# Editing an antibody against bacterial calpastatin

The target is a bacterial protein annotated as calpastatin, possibly a single domain of it. The site centers on a loop running into a helix, where an arginine, a serine and a proline lie side by side. The binder is an antibody Fv. Its structures and binding effects, however plausible, are computed and have not been measured.

Target sequence: MGEFLTSDGADPFDLRRFVDAQERVYSSVLSELRDGRKRSHWIWFIFPQLKALGRSPTAIRYGIASLAEASAYLDHDVLGPRLRECAQLVAGIEGSSADEIFGWPDNLKVRSSMTLFARATADNADFRAVLDRFYDGAEDALTVEQLAR

Starting antibody: VH: QVQLVQSGGEVKKPGASVKVSCKASGYTSDIGVISWVRQAPGQGLEWMGWIISLDGYTNYEQKFQGRVTMTTDTSTGTAYMELRSLTSDDTAVYYCARIFEIKFRNVDISYMDVWGQGTTVTVSS VL: DIQLTQSPDSLAVSLGERATINCKSSQSLFYALSGKNLLAWYQQKPGQPPKLLIYWASTRDSGVPDRFSGSGSGTDFTLTISSLQAEDVAVYYCQQSYDLPYTFGGGTKVDIK

Here is the predicted structure of the unmutated complex.
């Protein structure tokens, strides 16, 4: 029993890929976010963006294909709570800009990710808090444009 | 500095298979993303596919689907490319190359910054 | 698939003179998220593997001499060698990483006149 399943007993989006990738890095992610500075390579697994926006092998592999996948990600017993925990940690960082916390271009990927998940659920306060705190409440236009297609 | 060292040249008959190795030095535990590119005599470069060593996920160019298998052995830092059902059209130098994705920068770089020395595969009757 | 067309196929240039190589893409390589064009240039000397020269259309890789420069955007790109040296005799390839499959231009052979 190594799989995390949707309510219908299947994993139609292969969300397992995120669980497996995060298992190796999640403690480091929490440590770095609590310190207010990303130091290692985990952005693709923790703040996923739309697949259509990814241009590297890792960004493509761990891209979210649709709002349906994003909603399933949030409903996942492990992934949903982890994303909200990370968003809450980010929103609580003081004294630093997104650029100082994440660096370029990961700061742009966080905006893209928070925009995506804010649109995937009515219960989106955690994601909008990051946008409000670090991006002047502005959504990522590229994500919005892709979702409108 | 990072180096990729490939296995030696091979002569094969049509219908056989070849498995080329690519060993990374200077890595700690993750060789990253390895791309395979071939070059027929007097011809240009042809991308074959890549493998993400983290989880073994592959993306193959359509022309090689069904004939190619790419794998990694993370304990030795070695990538492998196996090409089956060889024909004379498969005579080429086969390169492994690291896709620059990691080190300390952004994640949307897909350029091949370190190349192996190449492995000549000759397919003749 | 994105096609890359290089021109010319071959070029002979006197030592110290300018070499210009063009690469045209069948579609835009501009990646709006990063503001970068996802095009690279490689140099391949006889008997050697390719070597990365330029990425993001205009950024030199570490250790690449200043005489190599890349320019262009969207669909039209240029590699310029401002003062050709003997060691620059090679075949030059452009490569796109905008969409899979990755594709290369057909190459431009640069020789000394």
């Amino acid at each position: 029993m190594g799989e995390f399943l949707t309510s219908d007993g299947a994993d139609p989006f292969d969300l397992r890929r995120f669980v497996d990738a995060q298992e190796r890095v999640y403690s480091s992610v929490l440590s770095e976010l609590r310190d207010g500075r990303k130091r290692s390579h985990w952005i693709w697994f923790i703040f996923p963006q739309l697949k259509a926006l990814g241009r590297s092998p890792t960004a493509i592999r761990y891209g979210i294909a649709s709002l349906a996948e994003a909603s399933a990600y949030l409903d996942h017993d492990v992934l949903g709570p982890r994303l909200r925990e990370c968003a809450q940690l980010v929103a609580g960082i003081e004294g630093s800009s997104a650029d100082e916390i994440f660096g370029w271009p990961d700061n742009l990927k966080v905006r893209s990710s928070m925009t995506l998940f804010a649109r995937a659920t009515a219960d989106n306060a955690d994601f909008r808090a990051v946008l409000d705190r670090f991006y002047d409440g502005a959504e990522d236009a590229l994500t919005v444009e892709q979702l409108a297609r | 500095q990072v180096q990729l060292v490939q296995s030696g040249g091979e002569v094969k008959k049509p219908g056989a298979s070849v498995k080329v190795s690519c060993k990374a030095s200077g890595y700690t535990s993750d060789i990253g993303v390895i791309s395979w590119v071939r070059q027929a005599p007097g011809q240009g470069l042809e991308w074959m596919g890549w493998i993400i060593s983290l989880d073994g996920y592959t993306n193959y160019e359509q022309k090689f689907q069904g004939r190619v298998t790419m794998t990694t052995d993370t304990s030795t830092g070695t990538a492998y490319m196996e090409l089956r059902s060889l024909t004379s059209d498969d005579t080429a130098v086969y390169y492994c190359a690291r896709i620059f994705e990691i080190k300390f920068r952004n994640v949307d770089i897909s350029y091949m910054d370190v190349w192996g020395q190449g492995t000549t595969v000759t397919v003749s009757s | 698939d994105i096609q890359l067309t290089q021109s010319p196929d071959s070029l002979a240039v006197s030592l110290g003179e300018r070499a210009t190589i063009n690469c045209k893409s069948s579609q835009s390589l501009f990646y709006a998220l990063s503001g970068k064009n996802l095009l690279a240039w490689y140099q391949q000397k006889p008997g050697q593997p390719p070597k990365l020269l330029i990425y993001w259309a205009s950024t030199r890789d570490s250790g690449v001499p200043d005489r190599f420069s890349g320019s262009g955007s969207g669909t039209d790109f240029t590699l310029t060698i401002s003062s050709l040296q003997a060691e620059d005799v090679a075949v030059y390839y452009c490569q796109q990483s905008y969409d899979l499959p990755y594709t290369f231009g057909g190459g431009t052979k640069v020789d000394i006149k």

H: and L: mark the antibody's heavy and light chains, each numbered sequentially; unprefixed residues are the target's. Each step edits the baseline, the best design so far.

## Step 1: H:isoleucine 109 to leucine, L:serine 34 to histidine

H:Ile109 in CDR-H3 grazes Ser56, and L:Ser34 in CDR-L1 grazes Trp104. What do these edits do to the complex's predicted strength?

Nothing notable, so the baseline stays. The pose shifts, leucine brushes Arg55 and Ser56, and histidine finds no steady partner. Both positions appear peripheral here.

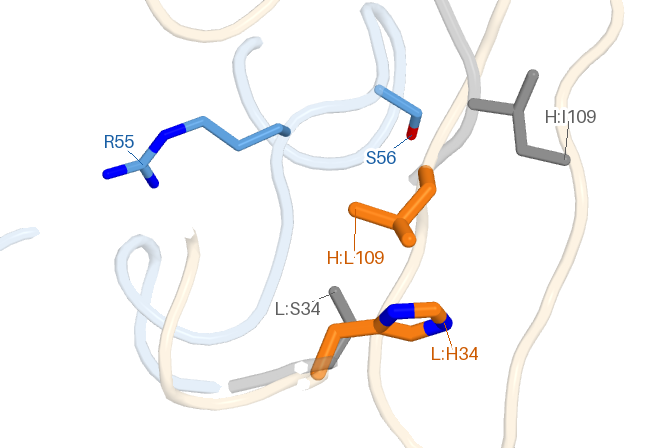
H:isoleucine 109 to leucine and L:serine 34 to histidine near Arg55 and Ser56, with old side chains gray, new ones orange and target residues blue. Dashes in these pictures mark polar contacts in a single prediction; only those that persist from model to model count as bonds in the text.

## Step 2: H:tyrosine 57 to leucine, L:leucine 33 to glycine, L:serine 34 to aspartate

H:Tyr57 in CDR-H2 rests against Arg61. In CDR-L1, L:Leu33 meets Leu142 and L:Ser34 grazes Trp104. Does predicted binding drop?

Yes, steeply, and the baseline stays. No reliable pose emerges, so contacts cannot explain it. Losing a ring, losing hydrophobic bulk and adding charge are all suspects.

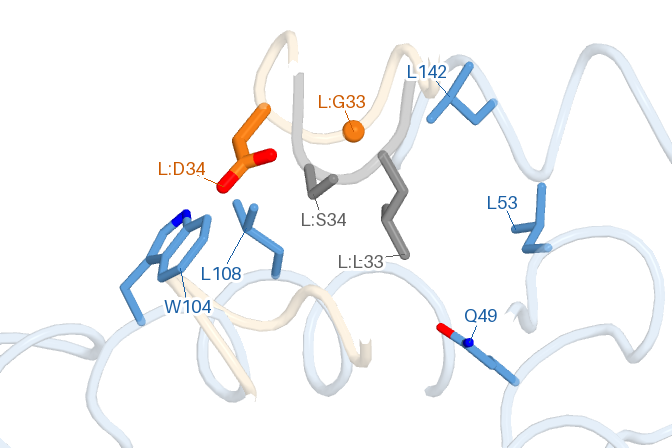
L:leucine 33 to glycine and L:serine 34 to aspartate, overlaid on the earlier pose near Trp104 and Leu142.

## Step 3: H:tyrosine 57 to glutamine, L:serine 34 to glutamate, L:tyrosine 102 to isoleucine

H:Tyr57 lies against Arg61, L:Ser34 grazes Trp104, and L:Tyr102 in CDR-L3 skims Arg55 and Pro57. Will the modelled binder engage more strongly?

No, far less strongly; the edits are dropped. In a shifted pose, glutamine still meets Arg61, glutamate brushes Leu142 and isoleucine has no steady contact. As in step 2, ring loss at H:57 accompanies an acid at L:34, so either could be responsible.

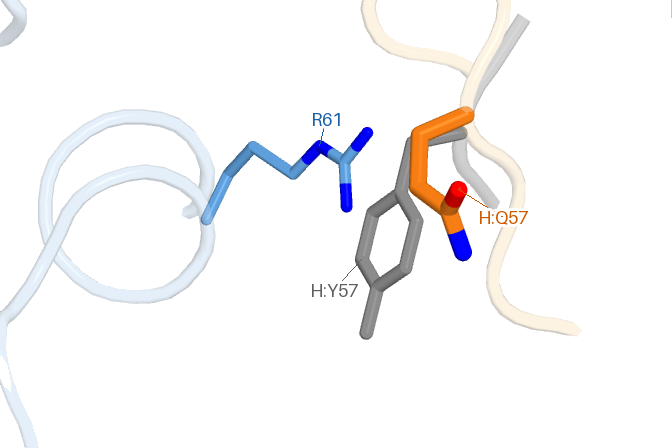
H:tyrosine 57 to glutamine beside Arg61.

## Step 4: H:valine 107 to leucine, L:tyrosine 31 to valine, L:leucine 38 to isoleucine

H:Val107 in CDR-H3 touches Lys109, and its backbone hydrogen-bonds to Ser56. L:Tyr31 bonds to Leu53's backbone and, like L:Leu38 in the same CDR-L1 loop, leans on Arg55. Would you agree that this variant is a better predicted binder?

Disagree; it is about equal, and is not kept. Leucine and valine meet Arg55, while isoleucine only grazes it. The shifted pose brings H:Lys103 against Trp44 and Pro105, perhaps offsetting the lost bonds.

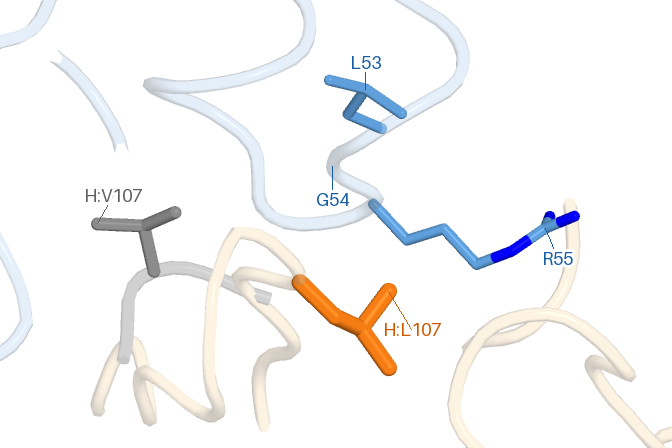
H:valine 107 to leucine near Leu53, Gly54 and Arg55.

## Step 5: H:isoleucine 99 to proline, H:isoleucine 109 to leucine

In CDR-H3, H:Ile99 sits against Pro57 and H:Ile109 grazes Ser56. How does the complex's predicted strength respond?

It rises, making this the baseline. Neither new residue touches the target steadily. H:Glu101 loses hydrogen bonds to Ser56 and Thr58, while H:Ile31 reaches Trp44 and H:Leu54 reaches Ala21. Proline may reshape the loop, but the contacts leave the gain unexplained.

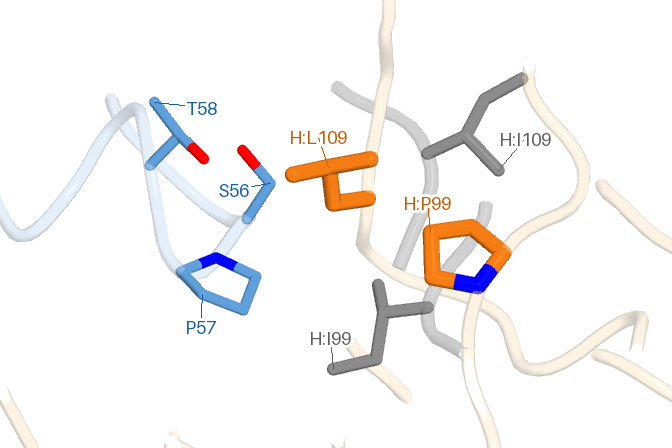
H:isoleucine 99 to proline and H:isoleucine 109 to leucine near Ser56, Pro57 and Thr58.

## Step 6: H:leucine 54 to proline, H:arginine 105 to proline

H:Leu54 in CDR-H2 contacts Ala21 and Tyr62. H:Arg105 in CDR-H3 hydrogen-bonds with Lys38 and His41, though it sits near the like-charged Arg37. Does modelled binding fall?

Yes, so the baseline stays. H:Pro54 loses contact, H:Pro105 only brushes Lys38 and His41, and neighboring H:Asn106 releases Trp104. Proline restricts the backbone and lacks an amide hydrogen to donate, which may cost more than the relieved repulsion repays.

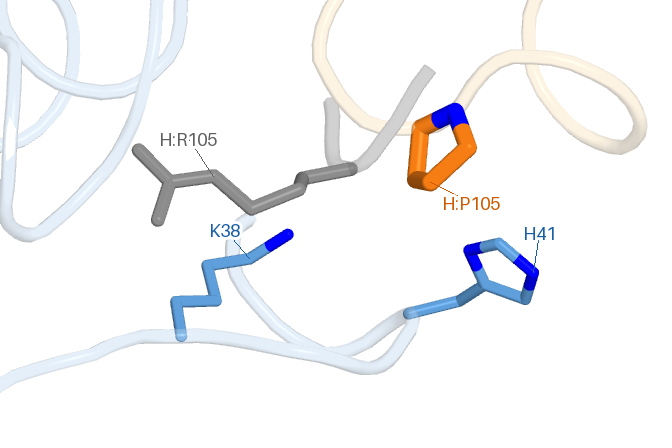
H:arginine 105 to proline beside Lys38 and His41.

## Step 7: H:tryptophan 50 to valine, H:leucine 109 to glycine, L:serine 97 to aspartate

H:Trp50 in CDR-H2 covers Pro57, H:Leu109 has no steady partner, and L:Ser97 in CDR-L3 grazes Arg55. Is tighter engagement predicted?

No, looser, and the edits are dropped. Valine still reaches Pro57, while glycine and aspartate only skim Ser56 and Arg55, respectively. A broad aromatic face may suit proline better, or glycine may slacken CDR-H3.

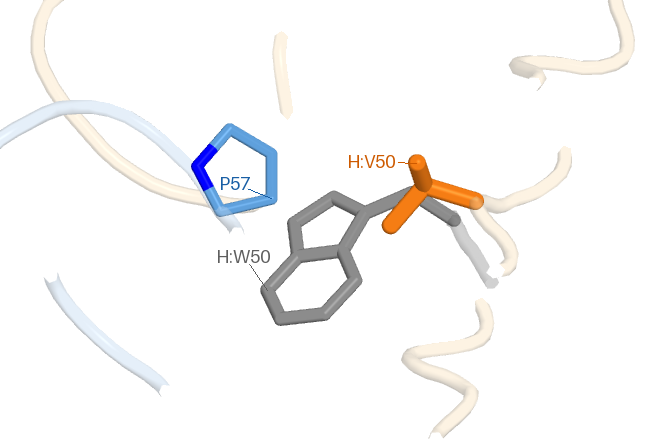
H:tryptophan 50 to valine beside Pro57.

## Step 8: H:aspartate 30 to serine, H:proline 99 to isoleucine, L:tyrosine 98 to asparagine

H:Asp30 in CDR-H1 grazes Arg24, and H:Pro99 lacks steady contact. L:Tyr98 in CDR-L3 rests on Arg55 and hydrogen-bonds to it. Suppose someone expects this variant to beat the baseline: do you agree?

Agree; it is predicted to bind better and becomes the baseline. In a shifted pose, isoleucine regains Pro57, H:Glu101 regains Ser56, and H:Arg105 leaves Arg37. Asparagine keeps the bonds to Arg55, and serine has no steady partner. Recovered contacts and reduced repulsion plausibly help, though no edit is isolated.

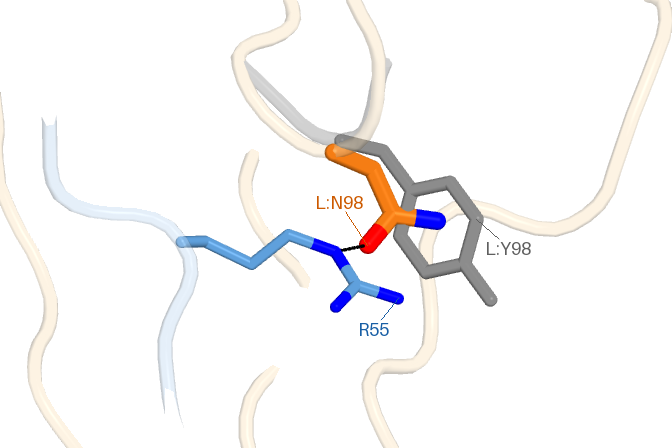
L:tyrosine 98 to asparagine beside Arg55.

## Step 9: H:tyrosine 57 to phenylalanine, L:serine 97 to aspartate, L:asparagine 98 to histidine

H:Tyr57 lies against Arg61, L:Ser97 grazes Arg55, and L:Asn98 bonds to Arg55 through backbone and side chain. What happens to the complex's computed strength?

It increases, and all the edits carry forward. Phenylalanine keeps a ring against Arg61, histidine retains the backbone bond, and H:Asp108 gains Trp44. Aspartate only skims Arg55; its charge may help, but it also appeared in step 7's decline, so credit is uncertain.

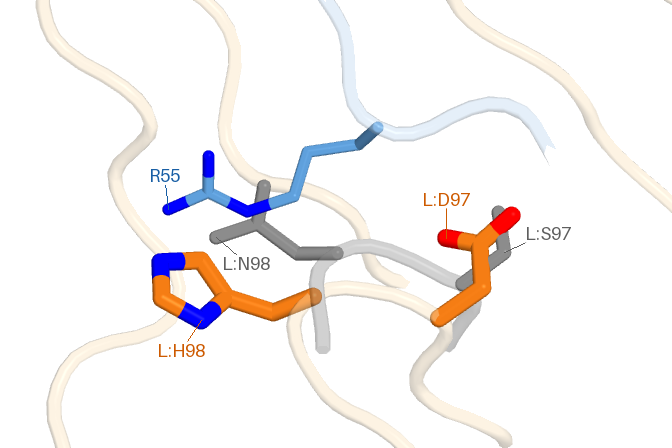
L:asparagine 98 to histidine and L:serine 97 to aspartate near Arg55.

## Step 10: H:phenylalanine 57 to tyrosine, L:leucine 33 to tyrosine

H:Phe57 meets Arg61, and L:Leu33 now nestles against Leu53 and Gln146. Does predicted binding drop?

Yes, and the baseline stays. H:Tyr57 keeps Arg61. L:Tyr33 leaves Leu53 for Ala52 and Leu142, and hydrogen-bonds to Gln146. The added contacts do not explain the decline, and more contact evidently need not mean a better fit.

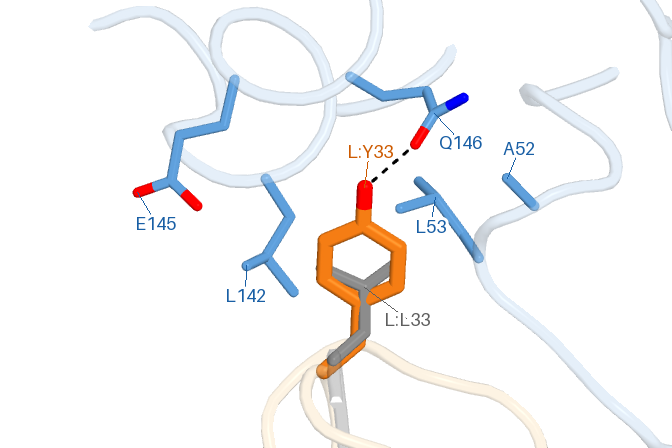
L:leucine 33 to tyrosine among Ala52, Leu53, Leu142 and Gln146.

## Step 11: H:leucine 54 to phenylalanine, H:isoleucine 99 to tyrosine, L:tyrosine 31 to glycine

H:Leu54 touches Phe45 and H:Ile99 touches Pro57. L:Tyr31 now lies along Gly54 and Arg55, bonding to the backbones of Ala52 and Gly54. Will the modelled binder hold on more strongly?

No, less strongly; nothing is kept. Phenylalanine adds Ala21 and tyrosine keeps Pro57, but glycine loses contact and L:Leu38 releases Arg55. L:Tyr31, apparently dispensable in step 4, may matter more in this pose.

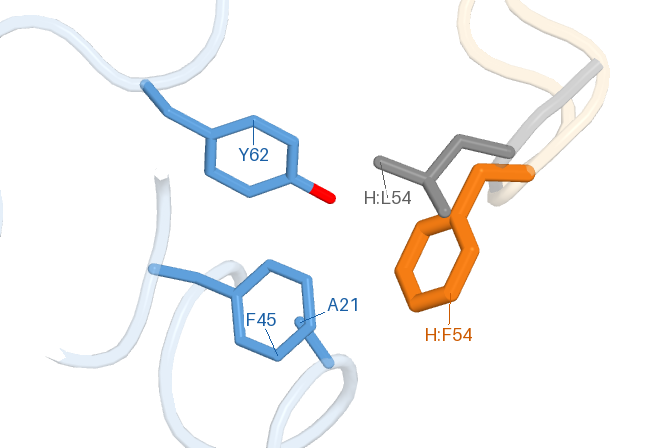
H:leucine 54 to phenylalanine near Ala21, Phe45 and Tyr62.

## Step 12: H:phenylalanine 57 to tyrosine, H:isoleucine 99 to valine, L:histidine 98 to tyrosine

H:Phe57 meets Arg61, H:Ile99 meets Pro57, and L:His98's backbone bonds to Arg55. Would you agree that predicted binding improves?

Disagree; it is about equal, so the baseline stays. The heavy-chain contacts persist, L:Tyr98 adds packing and hydrogen bonding with Arg55, and L:Asp99 forms a salt bridge there. These positions seem to tolerate similar side chains, unless opposing effects cancel.

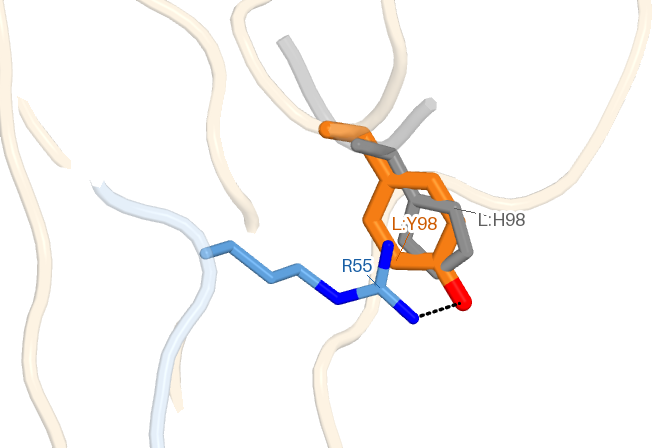
L:histidine 98 to tyrosine beside Arg55.

## Step 13: H:isoleucine 52 to methionine, H:aspartate 55 to glutamine, H:asparagine 106 to methionine

In CDR-H2, H:Ile52 touches Pro57 and Arg61, while H:Asp55 salt-bridges Arg61 and hydrogen-bonds to Tyr62. H:Asn106 in CDR-H3 touches Leu108 and bonds to Ser112 and Asp140. What do these edits do to predicted strength?

They weaken it greatly and are dropped. H:Met52 slides off Pro57, glutamine only grazes Tyr62, and H:Met106 lies against Leu108 and Leu142. The added packing probably cannot replace the salt bridge and hydrogen bonds.

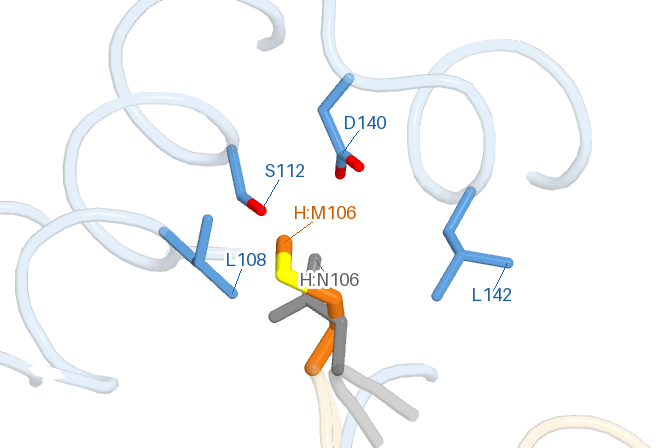
H:asparagine 106 to methionine among Leu108, Ser112, Asp140 and Leu142.

## Step 14: H:aspartate 108 to glycine, L:tyrosine 31 to valine, L:leucine 33 to tyrosine

H:Asp108 in CDR-H3 salt-bridges Lys109, touches Trp44, and bonds to Gln49 and the target loop's backbone. L:Tyr31 holds that loop, and L:Leu33 meets Leu53 and Gln146. Does computed binding fall?

Yes, sharply; the baseline stays. Glycine keeps only backbone bonds to Arg55 and Ser56, and valine merely brushes Arg55, although L:Tyr33 bonds to Ala52 and Arg55. Losing the well-connected carboxylate is a likely cause, alongside losing L:Tyr31.

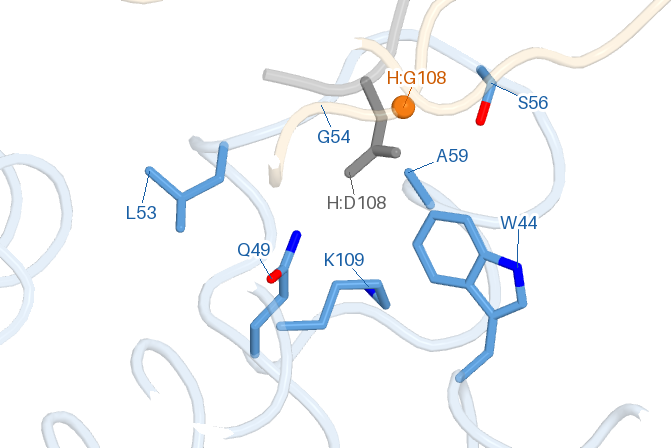
H:aspartate 108 to glycine among Trp44, Gln49, Ser56 and Lys109.

## Step 15: H:isoleucine 99 to leucine, H:leucine 109 to asparagine, L:tyrosine 31 to asparagine

H:Ile99 touches Pro57, H:Leu109 grazes Ser56, and L:Tyr31 bonds to Ala52 and Gly54. Is stronger engagement predicted?

No, much weaker, and nothing is kept. Leucine retains Pro57, both asparagines only skim Arg55, and H:Asp108 loses Trp44. Asparagine is polar but probably too short to stand in for L:Tyr31, though the other edits may contribute.

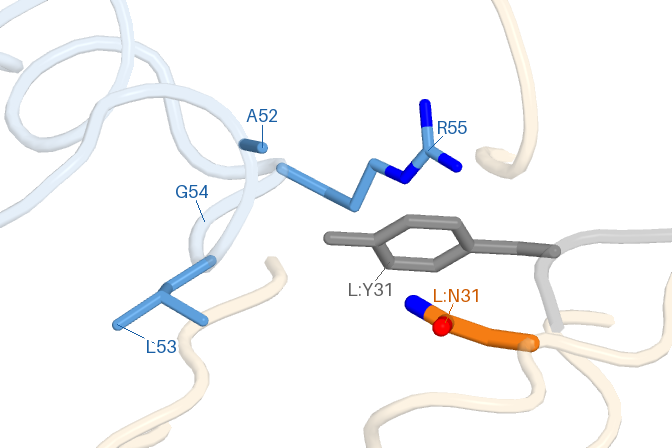
L:tyrosine 31 to asparagine near Ala52, Leu53, Gly54 and Arg55.

## Step 16: H:isoleucine 99 to valine, H:asparagine 106 to valine, H:leucine 109 to phenylalanine

H:Ile99 meets Pro57, H:Asn106 bonds to Ser112 and Asp140, and H:Leu109 grazes Ser56. Do you agree that this variant should bind better?

Disagree; it is predicted to bind far worse and is dropped. H:Val99 keeps Pro57 and phenylalanine meets Arg55. H:Val106 gains backbone bonds to Gln49 and Lys109 but loses Ser112 and Asp140, while H:Asp108 releases Gln49. Together with step 13, this suggests H:106 needs a polar side chain.

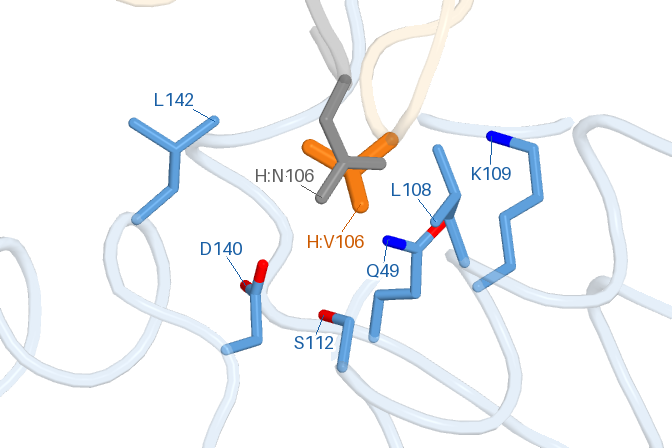
H:asparagine 106 to valine among Gln49, Lys109, Ser112 and Asp140.

## Step 17: H:serine 29 to lysine, L:leucine 38 to isoleucine

H:Ser29 in CDR-H1 grazes His41, and L:Leu38 leans on Arg55. How does the complex's predicted strength change?

Hardly at all, so the baseline stays. Neither replacement makes steady contact, suggesting the original contacts contribute little.

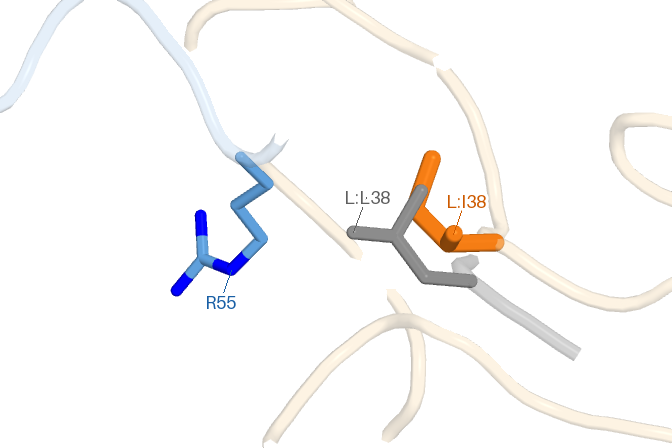
L:leucine 38 to isoleucine near Arg55.

## What this target wants from a binder

The best design comes from step 9, with a confidently modelled interface and far better predicted binding than the start. It carries H:Ser30, H:Phe57, H:Leu109, L:Asp97 and L:His98.

Its sequence: VH: QVQLVQSGGEVKKPGASVKVSCKASGYTSSIGVISWVRQAPGQGLEWMGWIISLDGFTNYEQKFQGRVTMTTDTSTGTAYMELRSLTSDDTAVYYCARIFEIKFRNVDLSYMDVWGQGTTVTVSS VL: DIQLTQSPDSLAVSLGERATINCKSSQSLFYALSGKNLLAWYQQKPGQPPKLLIYWASTRDSGVPDRFSGSGSGTDFTLTISSLQAEDVAVYYCQQDHDLPYTFGGGTKVDIK

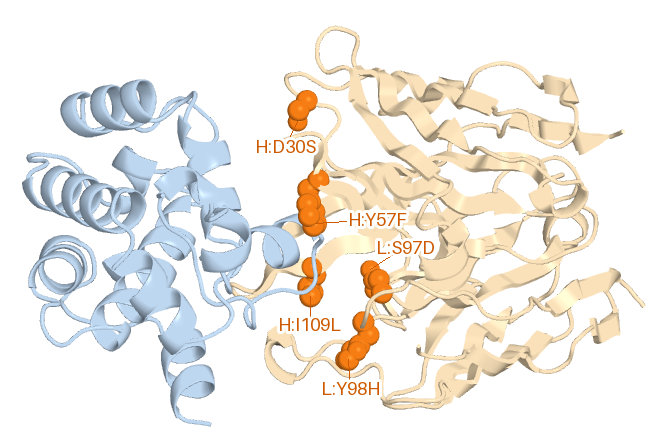
The whole final complex, with the target pale blue, the binder pale orange and side chains that differ from the start as orange spheres.

The predictions favor acids facing the target's positive charges: H:Asp55 at Arg61 and H:Asp108 at Lys109. They favor hydrogen-bonding side chains at H:Glu101, for Ser56 and Thr58, and at H:Asn106, for Ser112 and Asp140. Pro57 is cradled by the hydrophobic H:Val33, H:Trp50, H:Ile52 and H:Ile99. An aromatic ring suits H:57 against Arg61, and in the final pose L:Tyr31 suits the target's loop. L:98 reaches Arg55 through its backbone and accepts several side chains.

The predictions disfavor hydrophobic replacements for the polar anchors, small residues at L:31 in this pose, tyrosine at L:33, acids at L:34, and prolines together at H:54 and H:105. Every edit was tested alongside others, so these preferences remain inferences.